User: Which surface of Ancylomarina ClpS, the ATP-dependent Clp protease adaptor, does this 66-residue minibinder cover?

Target: MKDPEHVLCLHNDNIHSFDYVVETLMEVCGHTSDQAEQCAYLTHYKGKSEVKVGRLSDLSVLQKQLENRGLTISVETNKTAY

Starting binder: SEKEELLELARYQLEYVKENFDNEEAVREVERLIRILENAEPGDEETFSRVRRAMYRIYDRLGVKI

The predicted pose of the binder on its target:
Amino acid sequence: MKDPEHVLCLHNDNIHSFDYVVETLMEVCGHTSDQAEQCAYLTHYKGKSEVKVGRLSDLSVLQKQLENRGLTISVETNKTAY
Amino acid sequence: SEKEELLELARYQLEYVKENFDNEEAVREVERLIRILENAEPGDEETFSRVRRAMYRIYDRLGVKI
Repeated sequence: MKDPEHVLCLHNDNIHSFDYVVETLMEVCGHTSDQAEQCAYLTHYKGKSEVKVGRLSDLSVLQKQLENRGLTISVETNKTAY
Repeated sequence: SEKEELLELARYQLEYVKENFDNEEAVREVERLIRILENAEPGDEETFSRVRRAMYRIYDRLGVKI
């Protein structure tokens, strides 16, 4: 059986510094500095960025960790990755 | 491409700084970064990484939140 693919999204809520968001993504999601910086820029520019694609169960763990650090997160079905 | 995506972000940053701050030094700094990107080879990942870092430091110094 296949698990449906989902996307972990970061939303711009105007609360945290760029440095905090970048460091948090690197720590929790394992992003390189370049990946985390790009996500932060897109979040600021577009209001939202797609941080990671994966199974709902995996992303829910990351969602909880990121939300515990104060970030605004959603996990969505991967319909925007066409 | 990575270059084109980063240029789009840098141009957005330039307009954002102009619209939200009275800071000519920051404007000149972003303009310099754009010129660096325009002159970079398409696969020059080292330059892209340096520019990306400089851009976020500008936002951080100005107190921009996300």

Expert: It covers the target's loop around His16, the adjoining Phe18, and a helical face from Ser33 to Tyr45, using its first and third helices and its tail. All structures and effects on binding here are computational judgments from predicted interfaces, not measurements.

User: Binder Asp60, in helix 3, hydrogen-bonds to the backbone of target Asp19. Does D60M help or hurt?

Expert: It hurts predicted binding. Methionine rests against Asp19, but the hydrogen bond is gone, which probably explains the loss.

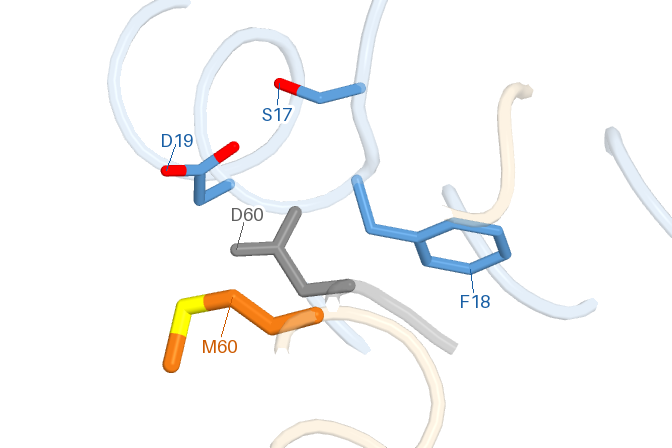
D60M beside Ser17, Phe18 and Asp19, with the old side chain gray, the new one orange and target residues blue. In every panel, a dashed line is a polar contact in that particular model; a bond that most other predictions lack is treated as absent in the text.

User: Binder Glu5, in helix 1, only grazes target Gln38. Does E5Q give the target a stronger partner?

Expert: No, an equivalent one is predicted. Glutamine is just as peripheral, so the charge seems unimportant. The starting design remains the incumbent, the best so far.

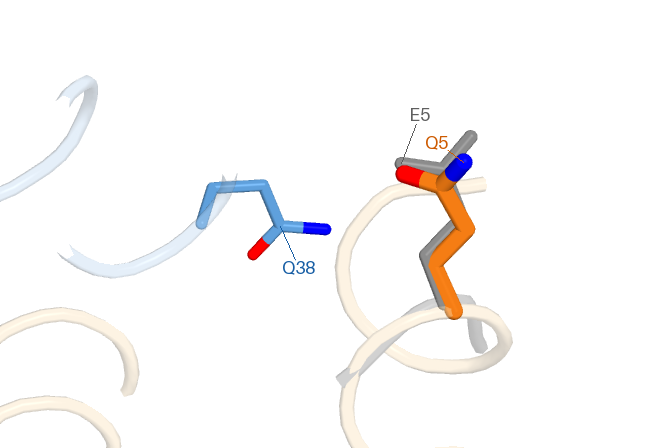
E5Q beside target Gln38.

User: The binder's last residue, Ile66, touches target Phe18, Val21, Ala40 and His44. Does the I66N variant hold on as well?

Expert: No, it is expected to hold less well. Asparagine reaches Phe18, Val21 and Thr43 and bonds to Ala40's backbone, but an amide probably suits this largely hydrophobic pocket poorly.

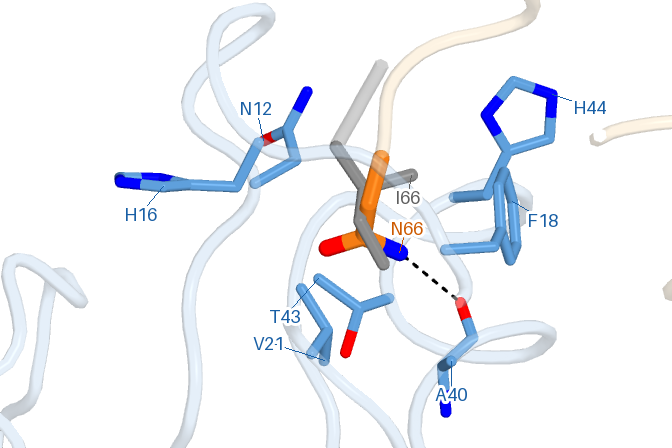
I66N among target Phe18, Val21, Ala40 and Thr43.

User: Binder Ile66 also pairs its backbone with target Ile15 and His16. Does I66S weaken the interaction?

Expert: Yes, the modelled interaction weakens. Serine keeps the His16 pairing and Phe18 contact and bonds to Ala40's backbone, but loses Val21 and His44. It seems too small and polar for the pocket.

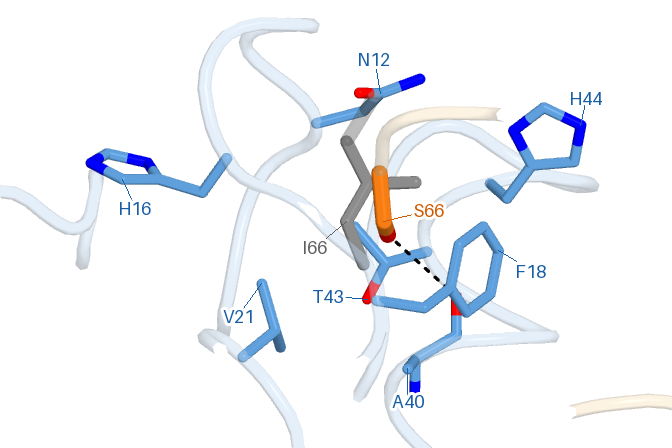
I66S among target His16, Phe18, Val21 and Ala40.

User: Binder Tyr59, in helix 3, touches target Phe18, Tyr41 and His44, while the tail's Lys65 lies along target Asn14, Ile15 and His16. Do Y59H and K65E together help or hurt?

Expert: They hurt predicted binding badly. No reliable bound arrangement emerges, so contacts cannot explain the loss, and neither replacement can be blamed alone.

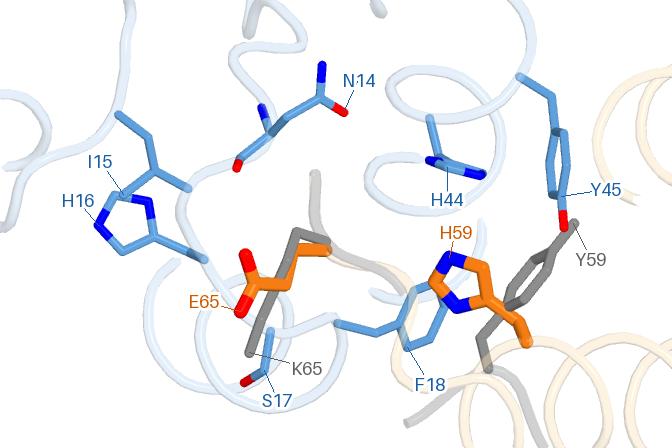
Y59H and K65E with target Asn14, Ile15, His16, Phe18 and His44.

User: Binder Arg53, in helix 3, bonds to target Ser33 and Glu37, and Ile66 occupies the pocket. Does R53K with I66V make a stronger partner?

Expert: Yes, a stronger one is predicted, and this variant becomes the incumbent. Lys53 keeps the Glu37 salt bridge but releases Ser33. Val66 retains target His16, Phe18, Val21 and His44, gaining Thr43 and losing Ile15 and Ala40. Binder Asp60 also gains a bond to target Phe18's backbone. Valine may fit the pocket more comfortably, though either replacement could be responsible.

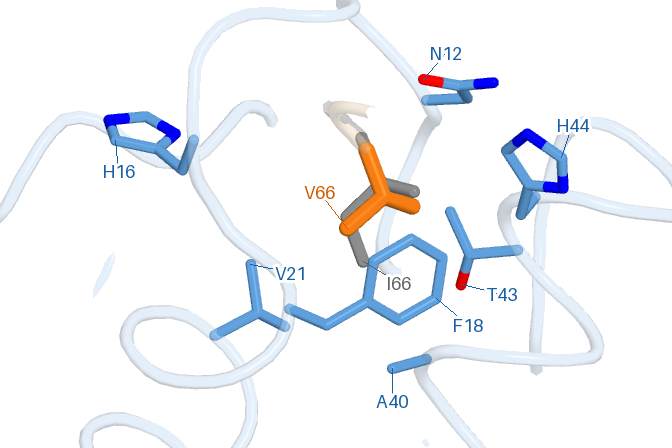
I66V among target Phe18, Val21, Thr43 and His44.

User: Binder Leu9, in helix 1, leans on target Tyr41 and Tyr45. Does the L9E variant hold on as well as the incumbent?

Expert: No, its computed hold is far poorer. Glutamate touches both rings, but burying a charge there is probably costly. Binder Arg52 also loses its salt bridge to target Asp34.

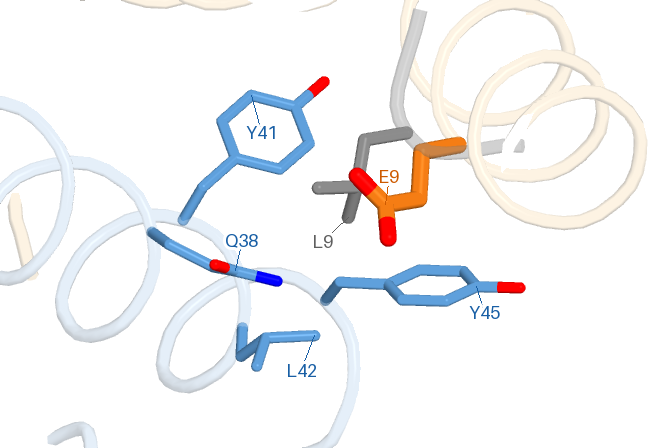
L9E beside target Tyr41, Leu42 and Tyr45.

User: Binder Asp60 now bonds to the backbones of target Phe18 and Asp19, close to Asp19's negative charge. Does D60M weaken the interaction in this setting?

Expert: Yes, predicted binding weakens again. Methionine touches both residues but bonds to neither, suggesting that those bonds outweigh any relief from charge repulsion.

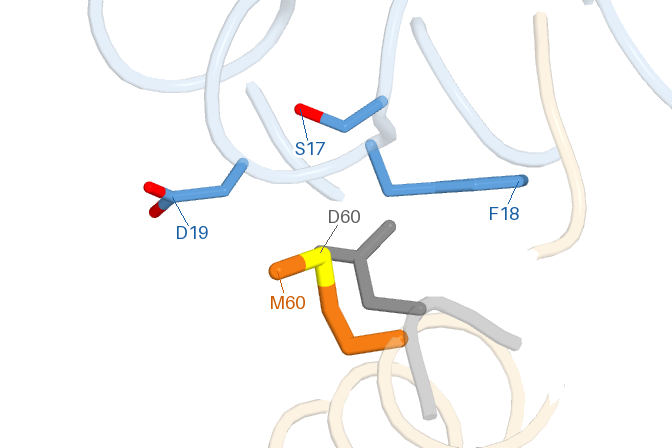
D60M beside target Ser17, Phe18 and Asp19.

User: Binder Tyr59 spans target Phe18, Tyr41 and His44. Does Y59I help or hurt?

Expert: It hurts greatly in the prediction. Isoleucine reaches only Phe18, so bridging all three rings probably takes a long, flat side chain.

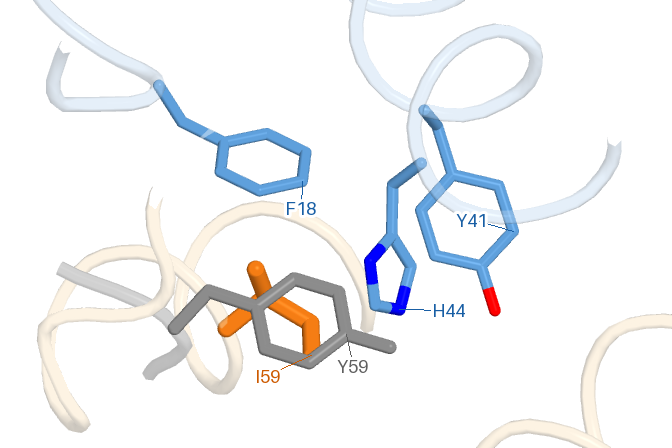
Y59I among target Phe18, Tyr41 and His44.

User: Binder Arg52, in helix 3, forms a salt bridge with target Asp34 and contacts Glu37, Gln38 and Tyr41. Does R52H make a stronger partner?

Expert: No, a much weaker one is expected. Histidine touches Gln38 and Tyr41 but neither acidic residue, apparently lacking arginine's reach and dependable positive charge.

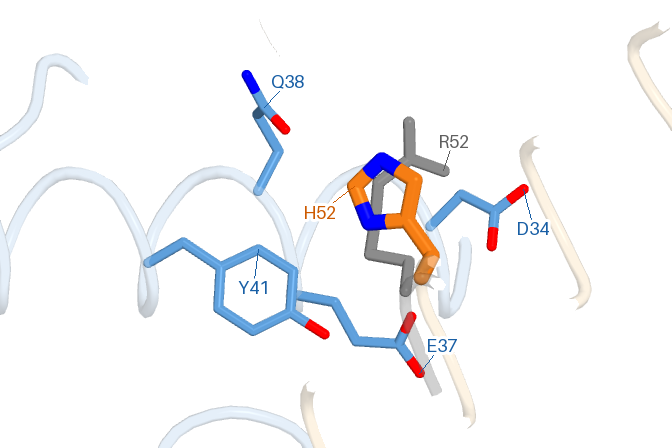
R52H beside target Asp34, Glu37, Gln38 and Tyr41.

User: Binder Val66 nestles among target Phe18, Val21, Thr43 and His44. Does the V66T variant hold on as well?

Expert: No, its modelled hold is weaker. Threonine loses Thr43 but adds hydrogen bonds to the target backbone at Ala40 and His44. Since its shape resembles valine's, the likely cost is stripping water from a hydroxyl, which those bonds may not repay.

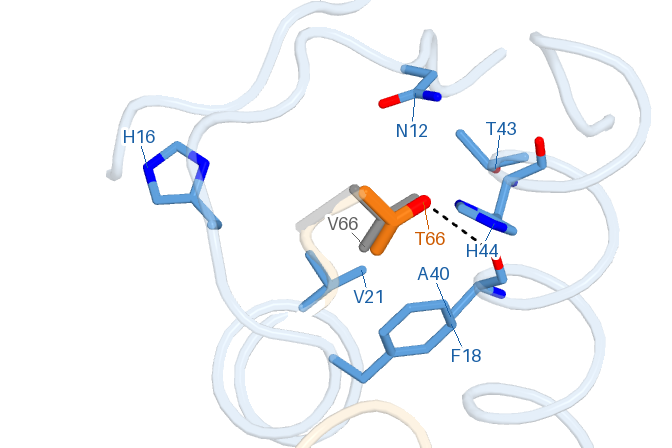
V66T among target Phe18, Val21, Ala40 and His44.

User: In binder helix 3, Met55 touches target Tyr41, and Asp60 bonds to the target backbone. Does M55A with D60F weaken the interaction?

Expert: Yes, predicted binding falls sharply. Ala55 scarcely reaches Tyr41, Phe60 meets target Asp19 without the hydrogen bonds, and binder Ser49 and Arg52 release target Asp34. Lost packing and lost bonds may both contribute.

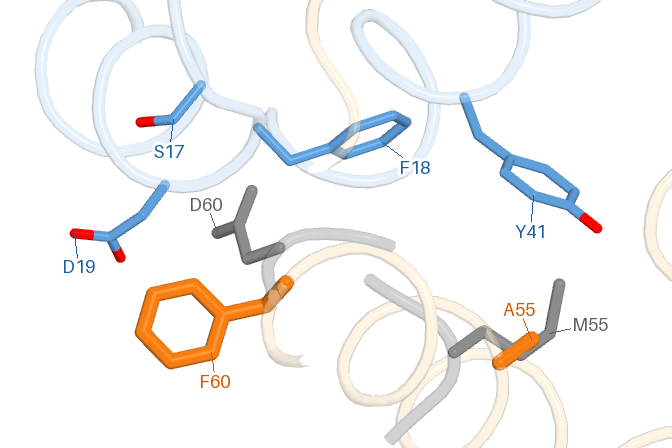
M55A and D60F with target Phe18, Asp19 and Tyr41.

User: Binder Ser49, in helix 3, hydrogen-bonds to target Asp34, and the tail's Val64 touches target Phe18 and His44. Do S49K and V64H help or hurt?

Expert: Together they hurt computed binding severely. The binder's placement is too uncertain to interpret contacts or single out either replacement.

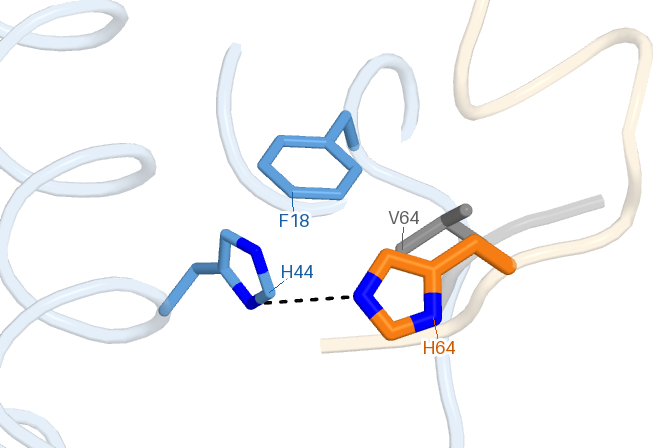
V64H with target Phe18 and His44.

User: Binder Leu9 touches target Tyr41 and Tyr45, while Tyr56, in helix 3, touches target Phe18, Asp19, Glu37 and Tyr41. Does L9W with Y56M make a stronger partner?

Expert: No, a weaker one is predicted. Trp9 keeps only Tyr41, and Met56 only Phe18. Thinner packing at either site could account for it.

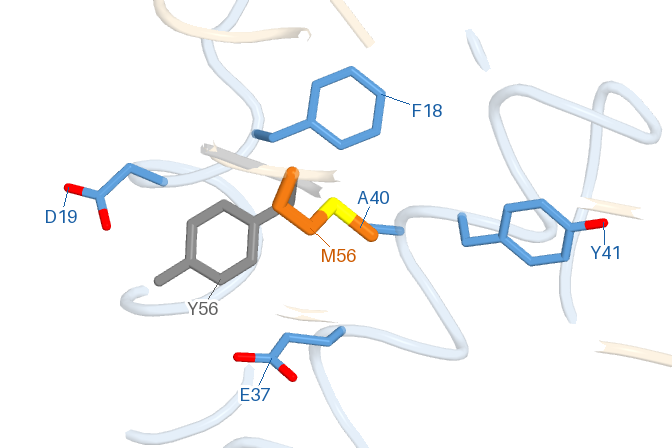
Y56M among target Phe18, Asp19, Glu37 and Tyr41.

User: Binder Glu5 skims target Gln38, and Val66 fills the pocket. Does the variant with E5N and V66D hold on as well?

Expert: No, its predicted hold is far worse, with no trustworthy placement. A charge in the hydrophobic pocket is the likelier cause, given the other polar replacements there, but this pair does not isolate it.

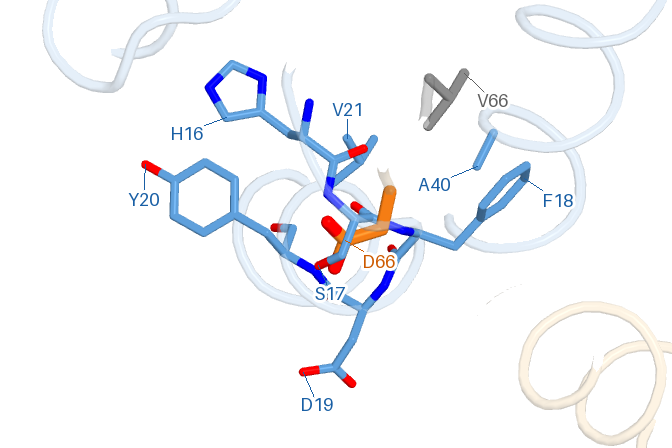
V66D, with the variant laid onto the earlier design's pose, near target Phe18, Val21 and Ala40.

User: Binder Lys65 runs along target Asn14, Ile15 and His16. Does K65W weaken the interaction?

Expert: Yes, the modelled interaction weakens greatly. Tryptophan touches the same three residues, so its own contacts do not explain this. Binder Val64 and Val66 both lose target His44, hinting that the bulky ring displaces the tail.

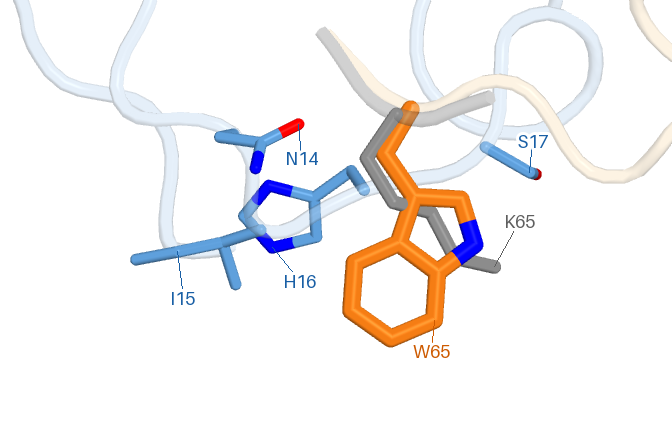
K65W along target Asn14, Ile15, His16 and Ser17.

User: Binder Val64 sits against target Phe18 and His44. Does V64A help or hurt?

Expert: It hurts predicted binding heavily. Alanine keeps only Phe18, and binder Asp60 loses its contacts with that residue. Valine's branches may brace the tail and the neighboring helix.

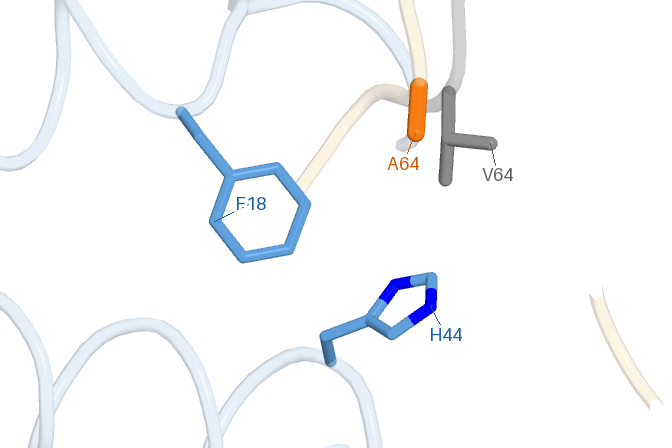
V64A beside target Phe18 and His44.

User: Binder Tyr56 lies against target Phe18, Asp19, Glu37 and Tyr41. Does Y56I give the target a stronger partner?

Expert: Yes, a stronger one is predicted, and it becomes the incumbent. Isoleucine keeps all but Asp19. Binder Lys53 gains bonds to target Ser33 and Asp34, but these also appear in weaker variants. A compact, branched side chain may simply fit better between Phe18 and Tyr41.

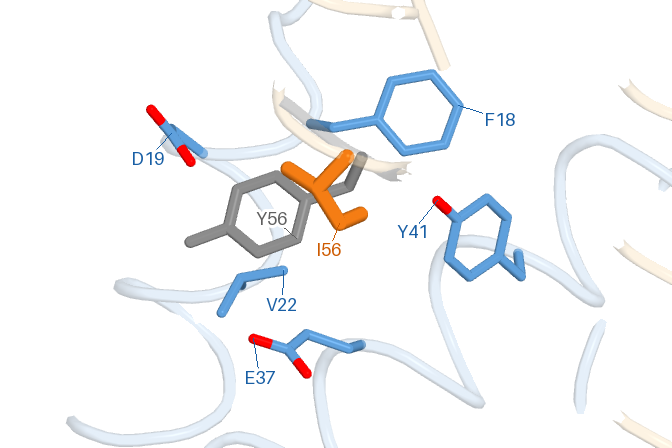
Y56I among target Phe18, Asp19, Glu37 and Tyr41.

User: Which design is best overall?

Expert: The variant carrying R53K, Y56I and I66V, which is predicted to bind far better than the start.

Final binder: SEKEELLELARYQLEYVKENFDNEEAVREVERLIRILENAEPGDEETFSRVRKAMIRIYDRLGVKV

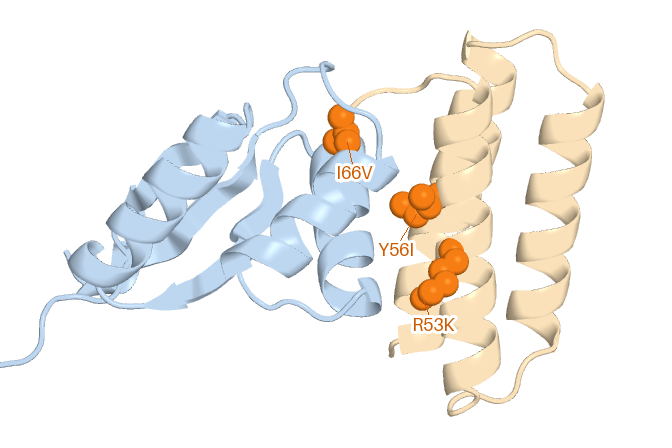
The final complex, with the target pale blue, the binder pale orange and side chains that differ from the start as orange spheres.

User: What does this target want from a binder?

Expert: The predictions favor close hydrophobic packing around target Phe18, Tyr41, His44 and Tyr45, supplied by binder Leu9, a branched Ile56, an aromatic Tyr59 and Val64. The binder's tail does best with lysine at 65 and a nonpolar, branched residue at 66, its backbone paired with target His16.

They also favor long, positive side chains at binder positions 52 and 53, facing target Asp34 and Glu37, and aspartate at 60 to accept hydrogen bonds from the target backbone.

In the binder, they argue against a negative charge at 9, smaller side chains at 52, 59 or 64, hydrophobic ones at 60 and a bulky ring at 65. Polar side chains at 66 are disfavored too, even when they add hydrogen bonds.